The target was a DUF551 domain-containing protein from Streptomyces.

Target sequence: MSEFIMPAGEEAHEILLDIAEEMVTIFHISRAEAVARINQAWGTQSFDEEPILLGHELPEHWAYAIYYVGDVPYWEAAADRSQWQVKEPPPSNSPMWTINPDA

Starting minibinder sequence: MSEEDRRMLEFMERLKRRIPPEDFTPEALHRYRDVIEGQAEELGVSAEAYLEAMRELRELARAARAR

A model of the two together, with the target as the first chain:
């Protein structure tokens, strides 16, 4: 059973895993939270058809797009990051939490 | 494959040789991504060729992070 709640072909699934790994590394959140945030952002999408939209950007791009409100210039070292707003994670009772965060 | 897609493959081989081994900061990766998209648009490559180029960049970034 996939940790991601939307349909995904093999390559899309690999990219989703990469995105979750980036989020853990960059934002220092649990993998359970990273997966929950991906599910919240894209749970109503379908990634089982060609061409694969997820492949148009690096996983790092998607990690920032999911975690922050709006588009943030994460690639600019001089950017004032204090202005960036973090999206709220899914509520603790949300079905988006497919991985138990207390395990 | 089309002539445009072949030229894209050749472009990618040249680009990969120019990337310094240590140059995988978010700034650099975003720059390479923009260069790849720009070349693909200029040549008019297939979606498959663009996605393959991006797959190569993704693999390079993954390898660099594992170091």
């Amino acid at each position: 059973m996939s940790e991601f709640i939307m349909p995904a072909g093999e390559e899309a699934h690999e990219i989703l895993l990469d995105i979750a790994e980036e989020m853990v590394t960059i934002f220092h959140i649990s993998r359970a939270e990273a997966v929950a945030r991906i599910n919240q952002a894209w749970g109503t999408q379908s990634f089982d058809e060609e061409p694969i939209l997820l492949g148009h950007e690096l996983p790092e791009h998607w990690a920032y797009a999911i975690y922050y409100v709006g588009d943030v210039p994460y690639w600019e070292a001089a950017a004032d990051r204090s202005q960036w707003q973090v999206k709220e994670p899914p509520p603790s009772n949300s079905p988006m939490w497919t991985i138990n965060p207390d395990a | 494959m089309s002539e445009e897609d072949r030229r894209m493959l050749e472009f990618m081989e040249r680009l990969k040789r120019r990337i310094p081994p240590e140059d995988f900061t978010p700034e650099a990766l975003h720059r390479y991504r923009d260069v790849i998209e720009g070349q693909a648009e200029e040549l008019g490559v297939s979606a498959e060729a663009y996605l393959e180029a991006m797959r190569e960049l993704r693999e390079l970034a993954r390898a660099a992070r594992a170091r």

All structures and binding outcomes below came from computation, and none was measured.

## Variant 1: L29I, R33L, R55K

Our model estimated that L29I, R33L and R55K together greatly diminished binding relative to the starting design. On binder helix 2, Leu29 had rested against target Leu58 and Arg33 had formed a salt bridge with target Glu57; on helix 3, Arg55 had paired with target Glu11. The variant could not be placed reliably, so its contacts were unknown. Leucine cannot form a salt bridge, making R33L a plausible contributor.

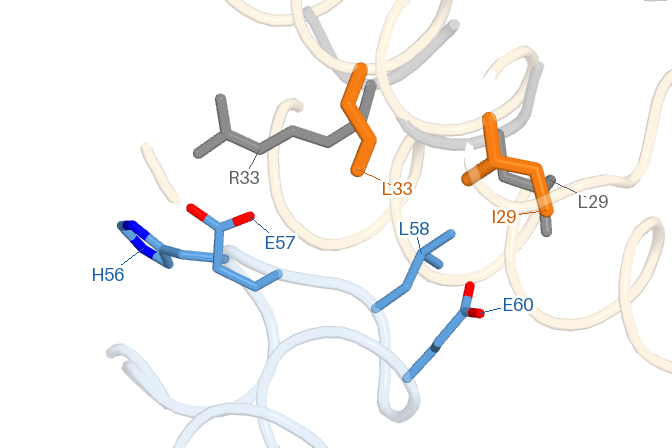
R33L and L29I near target Glu57 and Leu58, with old side chains gray, new ones orange and target residues blue. Here and below, any dashes link polar atoms that lie close in one sampled model; the description keeps to bonds found in a majority of the models.

## Variant 2: P26S, A47E

Swapped into the starting design, P26S and A47E boosted predicted binding. On binder helix 2, Pro26 had only leaned on target Glu60, whereas the serine hydroxyl could hydrogen-bond to it. On helix 3, Ala47 had made no lasting contact, but the longer glutamate packed against target Pro51 and His56 and hydrogen-bonded to the histidine. Either gain could have helped. Both mutations were carried forward as the running best.

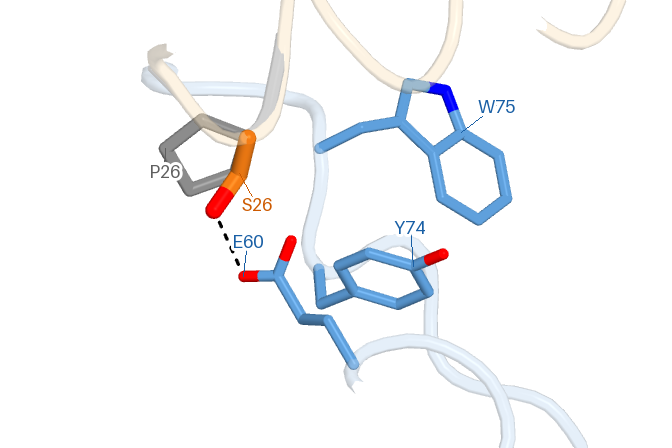
P26S beside target Glu60, Tyr74 and Trp75.

## Variant 3: R33E, R65Y

With R33E and R65Y in place, the target was predicted to be engaged far worse than by the running best. Binder Arg33 had bridged to target Glu57 and hydrogen-bonded to the backbone of target His56, while binder Arg65 had paired with target Glu22. No trustworthy complex emerged. Removing positive charges from an acidic surface, and making one of them negative, probably spoiled the electrostatic match.

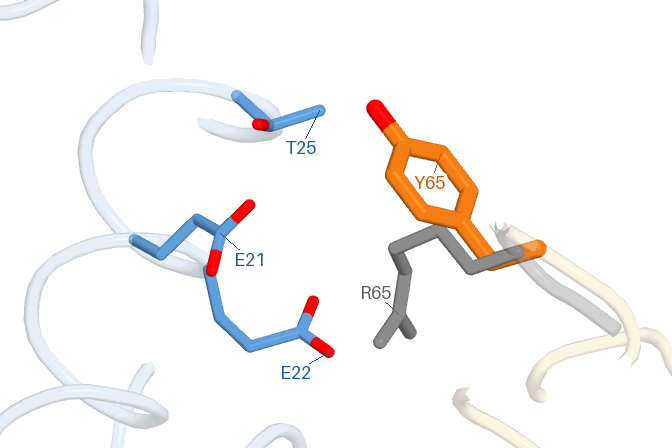
R65Y near target Glu21, Glu22 and Thr25, with the variant laid onto the earlier design's pose.

## Variant 4: F24L, S26P, Q39R

As a result of F24L, S26P and Q39R, predicted affinity decreased. Binder positions 24, in a loop, and 39, on helix 2, had no stable target contact before or after. Proline at 26 again lay against target Glu60 but lacked serine's hydrogen bond, the likeliest explanation for the loss.

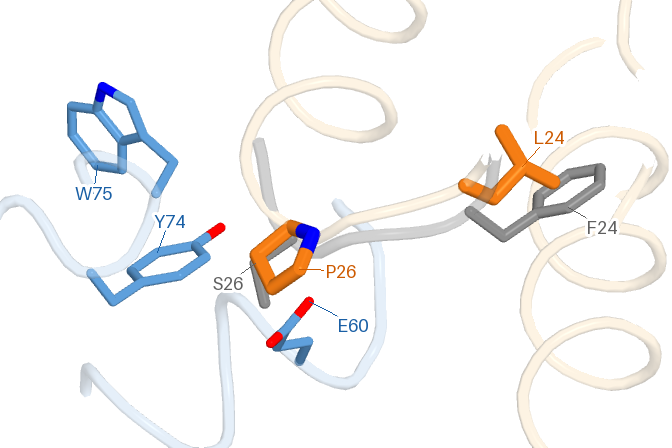
S26P and F24L, shown with target Glu60, Tyr74 and Trp75.

## Variant 5: E27K, R58Y, R62Q

After E27K, R58Y and R62Q, the binder was predicted to bind far more loosely. Binder Glu27 had packed against target Trp75. On binder helix 3, Arg58 had paired with target Glu11 while lying against target Ile15 and Pro59, and Arg62 had paired with target Asp18. The new binding arrangement was too uncertain to read, though neither tyrosine nor glutamine could have supplied arginine's charge.

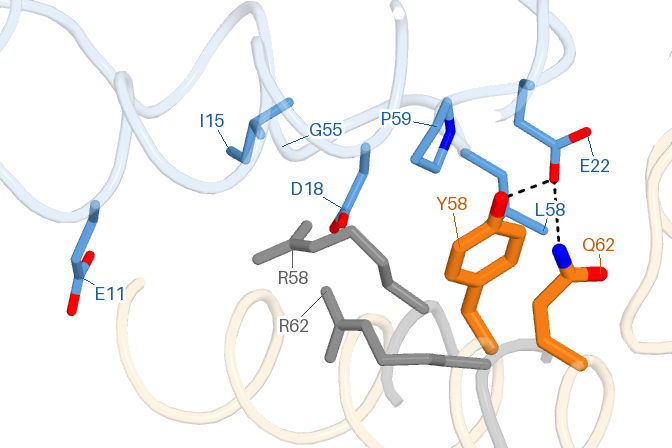
R58Y and R62Q near target Glu11, Ile15, Asp18 and Pro59.

## Variant 6: S26A, R55E

Our model estimated that S26A and R55E diminished binding. Binder Ala26 touched target Tyr74 but had no hydroxyl for target Glu60. At binder position 55, the salt bridge to target Glu11 became a close approach of like charges, which was probably repulsive. Binder Glu47 also stopped packing against target His56.

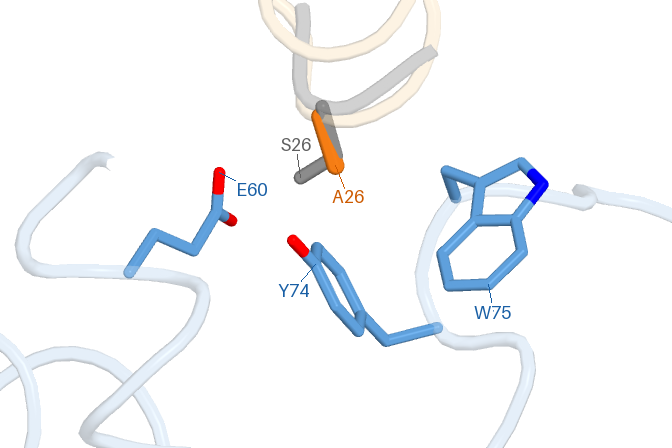
S26A beside target Glu60, Tyr74 and Trp75.

## Variant 7: S26E, R55Q

Swapped into the running best, S26E and R55Q severely impaired predicted binding. Binder Glu26 gave up target Glu60, instead packing against target Tyr64 and Tyr74, hydrogen-bonding to Tyr64 and pairing with target Arg81. Neutral binder Gln55 only grazed target Glu11. Binder Arg58 also lost its bridge to Glu11, and binder Arg33 its bond to the target His56 backbone. The new contacts apparently could not offset these losses.

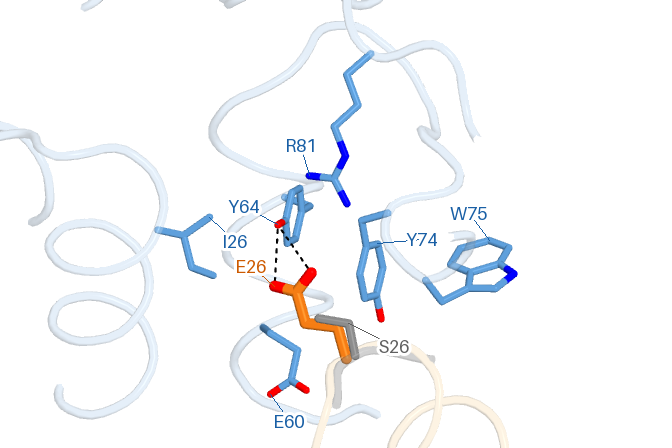
S26E among target Glu60, Tyr64, Tyr74 and Arg81.

## Variant 8: H30G, M54K

With H30G and M54K in place, the modelled target was engaged far worse than by the running best. On binder helix 2, His30 had packed against target Trp75; glycine offered only a backbone hydrogen bond to target Glu60. On helix 3, Met54 had covered target Glu57 and Leu58; lysine kept Leu58 and bonded to the target His56 backbone.

Binder Arg65 gained bridges to target Asp18 and Glu21, but binder Ser26 and Arg33 lost hydrogen bonds and binder Leu51 left target Pro51. Lost packing, a charge beside a leucine and glycine's poor helix propensity could all have contributed.

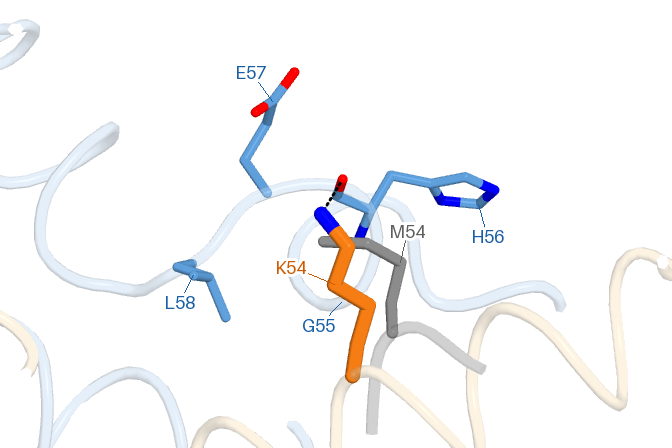
M54K beside target His56, Glu57 and Leu58.

## Variant 9: Y50H, R62Y

As a result of Y50H and R62Y, predicted affinity held about level. Binder Tyr50 had packed on target His56 and bonded to its backbone, whereas histidine hardly reached it. Binder Arg33 and Glu47 also lost some contact with His56. Binder Tyr62 gave up the salt bridge to target Asp18 but spread across target Asp18, Glu22 and Pro59, hydrogen-bonding to Glu22 and the target Glu60 backbone. Gains and losses may have cancelled, and neither mutation was kept.

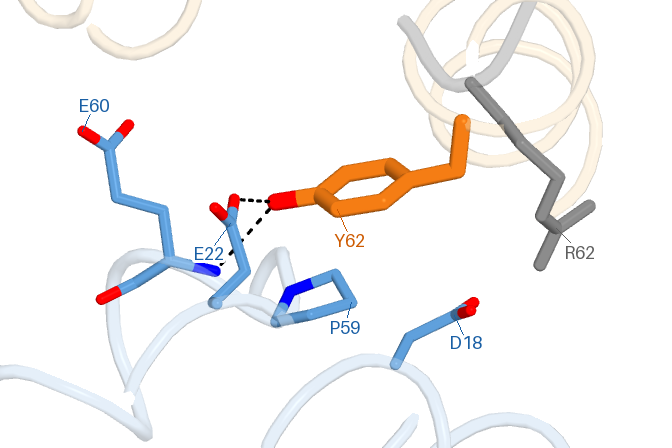
R62Y among target Asp18, Glu22, Pro59 and Glu60.

## Variant 10: E47Y, L57P

After E47Y and L57P, the binder was expected to bind much more loosely. Binder Glu47 had engaged target Pro51 and His56, and binder Leu57 had packed against target Leu58. The model found no dependable placement. Proline lacks the backbone NH needed within a helix and may have disrupted helix 3, though the bulky tyrosine could also have interfered.

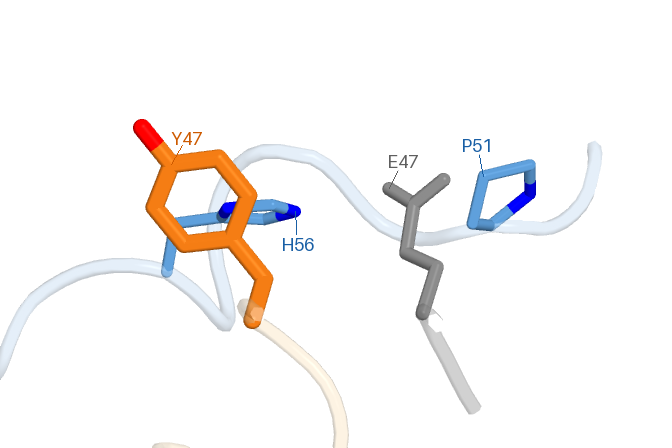
E47Y near target Pro51 and His56, with the variant laid onto the earlier design's pose.

## Variant 11: F24L, Y50F, A61I

Our model estimated that F24L, Y50F and A61I boosted binding. Binder Leu24, like the phenylalanine before it, made no lasting target contact. Binder Phe50 lost tyrosine's hydrogen bond but kept a ring against target His56, suggesting that the hydroxyl was dispensable. On helix 3, where Ala61 had made no steady contact, the larger isoleucine packed against target Leu58, while binder Leu29 drew back from it. This new hydrophobic contact may have helped, but no mutation was tested alone. All three were carried forward as the running best.

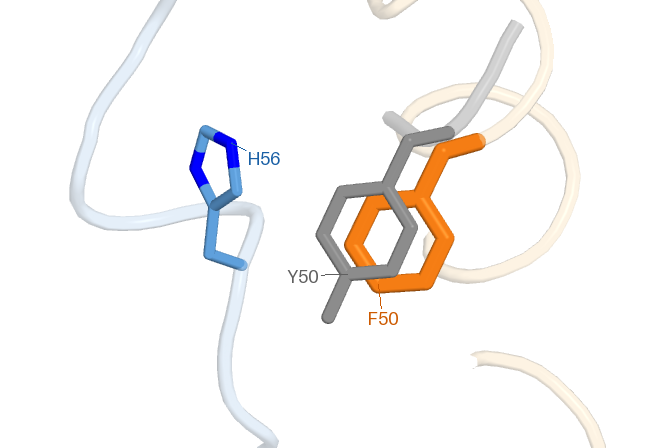
Y50F beside target His56.

## Variant 12: K16R, S26P, Q39R

Swapped into the running best, K16R, S26P and Q39R sharply impaired predicted binding. Binder positions 16, on helix 1, and 39 stayed clear of the target. Binder Pro26 lost serine's bond to target Glu60 and made no stable contact, while binder His30 left target Trp75 for target Glu22 and Glu60. This again suggested that Ser26 helped seat helix 2, although Q39R had accompanied S26P both times.

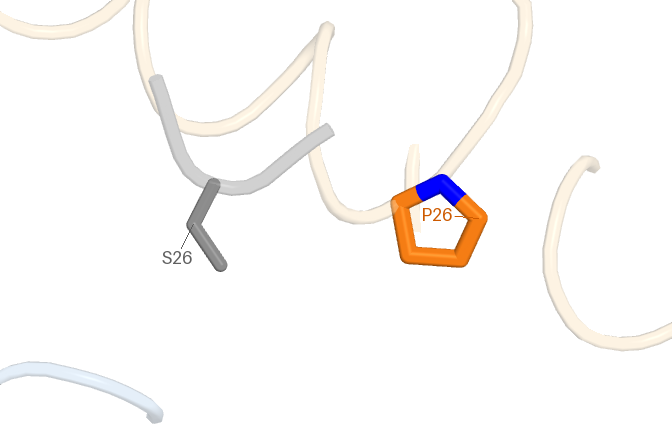
S26P, with the old binder laid onto the new pose and no target residue close enough to draw.

## Variant 13: M12A, E41R

With M12A and E41R in place, the target was predicted to be engaged about as well as by the running best. Binder positions 12, on helix 1, and 41, on helix 2, had no persistent target contact in either design, which probably explained why even a charge reversal was tolerated. Neither mutation was kept.

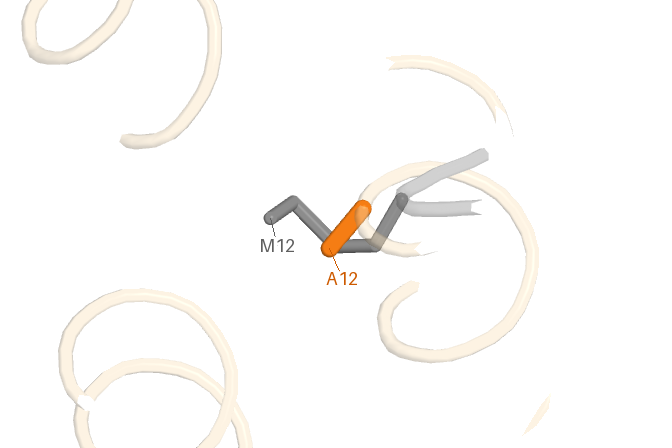
M12A, with no target residue close enough to draw.

## Variant 14: E27M, L51I, R58K

As a result of E27M, L51I and R58K, computed affinity decreased steeply. Binder Glu27 had lain against target Trp75, binder Leu51 against target Pro51, Gly55 and His56, and binder Arg58 against target Glu11, Ile15 and Pro59. No credible complex was obtained, leaving the cause open. Isoleucine branches nearer the backbone than leucine, and lysine lacks arginine's flat guanidinium group, so shape may have mattered even where hydrophobicity and charge were preserved.

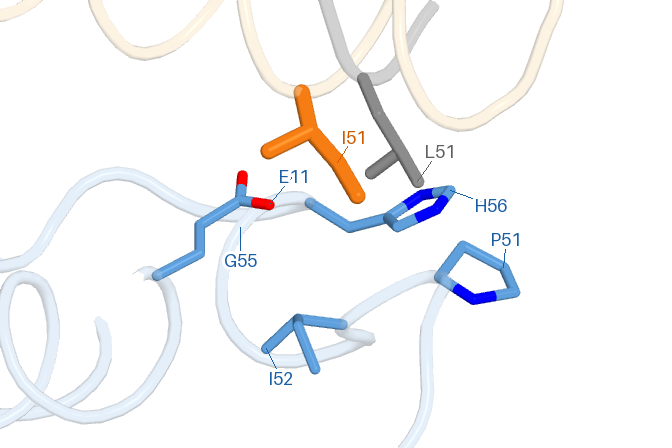
L51I near target Pro51, Gly55 and His56.

## Variant 15: E27Q, L57R

After E27Q and L57R, the binder was predicted to bind far more loosely. Binder Gln27 lost glutamate's contact with target Trp75. Binder Arg57 still touched target Leu58, but brought a charge to a hydrophobic contact. The binder shifted: its Ser26 and Arg33 lost hydrogen bonds and its His30 left Trp75, while its Leu24, Leu29 and Arg65 packed against target Trp42, Leu53 and Glu22, respectively. Either mutation might have prompted the move.

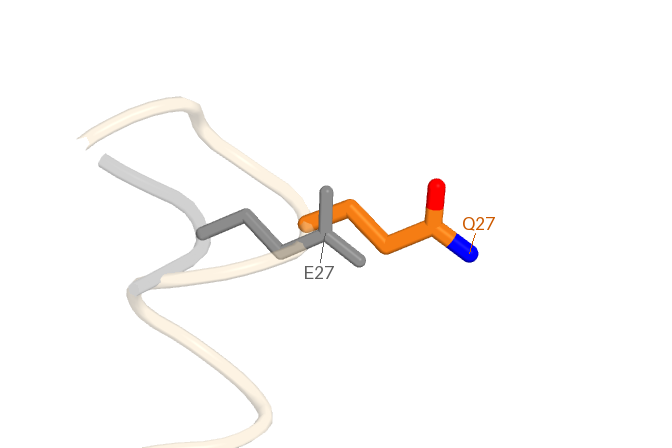
E27Q, with the old binder laid onto the new pose and no target residue close enough to draw.

## Variant 16: M12A, D34N

Our model estimated that M12A and D34N left binding essentially unchanged. Neither binder position 12 nor position 34, on helix 2, held a target contact before or after, consistent with the lack of effect. The running best stayed as it was.

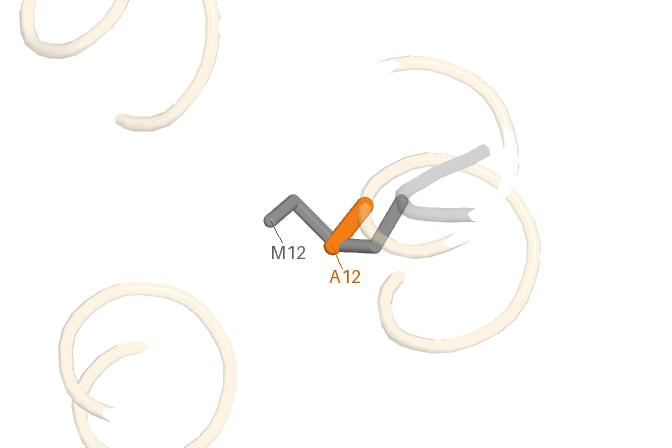
M12A, with no target residue near enough to be shown.

## Variant 17: E47N, F50N

Swapped into the running best, E47N and F50N greatly impaired predicted binding. Binder Glu47 had gripped target Pro51 and His56, and binder Phe50 had packed against His56; the shorter asparagines only brushed these partners. Binder Leu51 lost Pro51, binder Ser26 lost target Glu60, and binder His30 moved from target Trp75 to target Glu22, Leu58 and Glu60. This patch seemed to need side chains with more reach.

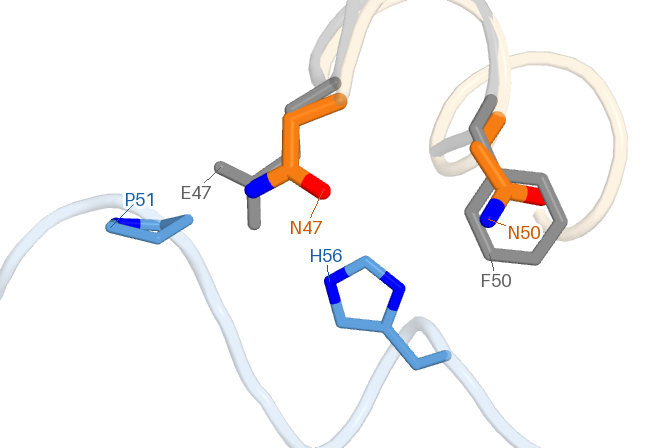
E47N and F50N beside target Pro51 and His56.

## Variant 18: L29F, L51N, R55Y

With L29F, L51N and R55Y in place, the target was predicted to be engaged far worse than by the running best. Binder Leu29 had only skimmed target Leu58 and Glu60, whereas phenylalanine packed against target His56, Glu57 and Leu58. Polar binder Asn51 exchanged leucine's site at target Pro51, Gly55 and His56 for target Ile52, and binder Tyr55 lost the bridge to target Glu11.

The binder moved, gaining contacts along target Gly55 to Glu57, but its His30 left target Trp75 and its Glu47 lost the Pro51 packing and His56 hydrogen bond. The new contacts apparently did not compensate.

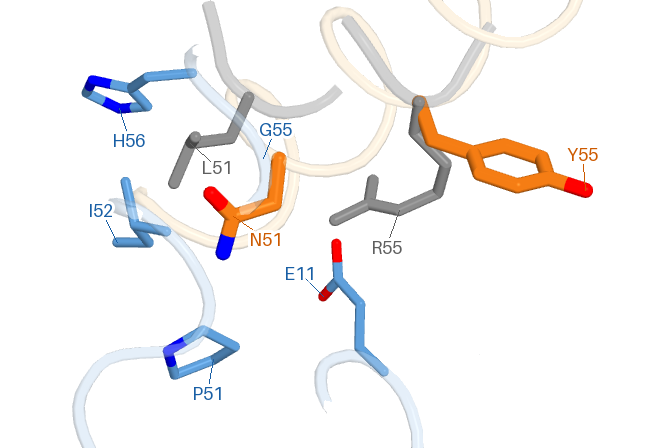
L51N and R55Y near target Glu11, Pro51, Ile52 and His56.

## Variant 19: R58H, R65V

As a result of R58H and R65V, predicted affinity decreased sharply. Binder His58 kept target Pro59 and hydrogen-bonded to target Asp18, but lost arginine's contacts with target Glu11 and Ile15. Binder Val65 had nothing to replace the bridge to target Glu22, and binder Leu51 came off target Pro51. Losing long, positive side chains opposite this acidic helix was the likely cause.

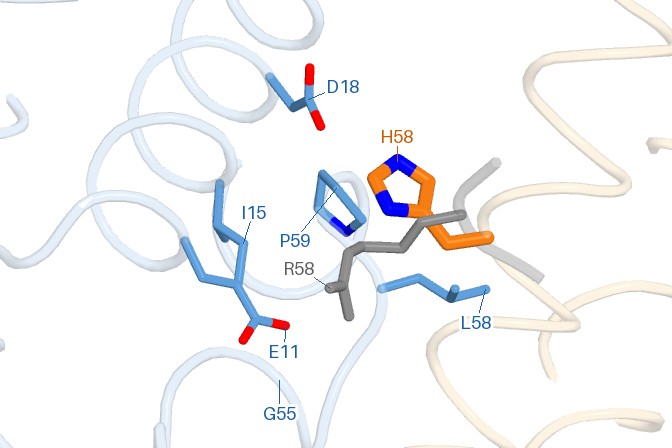
R58H among target Glu11, Ile15, Asp18 and Pro59.

## The overall best design

Variant 11 was the overall best, carrying F24L, P26S, A47E, Y50F and A61I. It was predicted to bind far better than the starting design, with a confidently modelled interface.

Final sequence: MSEEDRRMLEFMERLKRRIPPEDLTSEALHRYRDVIEGQAEELGVSEEAFLEAMRELRELIRAARAR

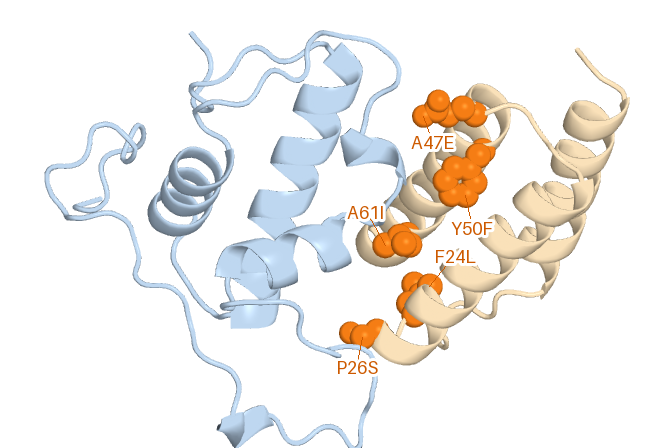
The final complex, with the target pale blue, the binder pale orange and side chains that differ from the start as orange spheres.

## What the predictions favored

Because mutations came in groups, preferences at single positions remained inferences. Opposite the target's acidic residues, the predictions favored arginine: binder Arg55 and Arg58 for Glu11, Arg65 for Glu22 and Arg33 for Glu57. Binder Arg62 paired with target Asp18, although tyrosine was tolerated there alongside Y50H.

Around target Leu58, they favored hydrophobic side chains, namely binder Met54, Leu57 and Ile61. The target patch of Pro51, Gly55 and His56 suited binder Leu51, a long hydrogen-bonding side chain such as Glu47, and an aromatic ring at binder position 50. On helix 2, the predictions favored the small hydroxyl of binder Ser26 for target Glu60, with binder Glu27 and His30 against target Trp75.

Changes to avoid included removing or reversing the positive charges at binder positions 33, 55, 58 and 65, placing charges against target Leu58, shortening the side chains around target His56, and putting proline or glycine into the contacting helices. Even variants with conservative interface swaps fared poorly in the predictions, whereas the changes tried at non-contacting binder positions 12, 34 and 41 made little difference.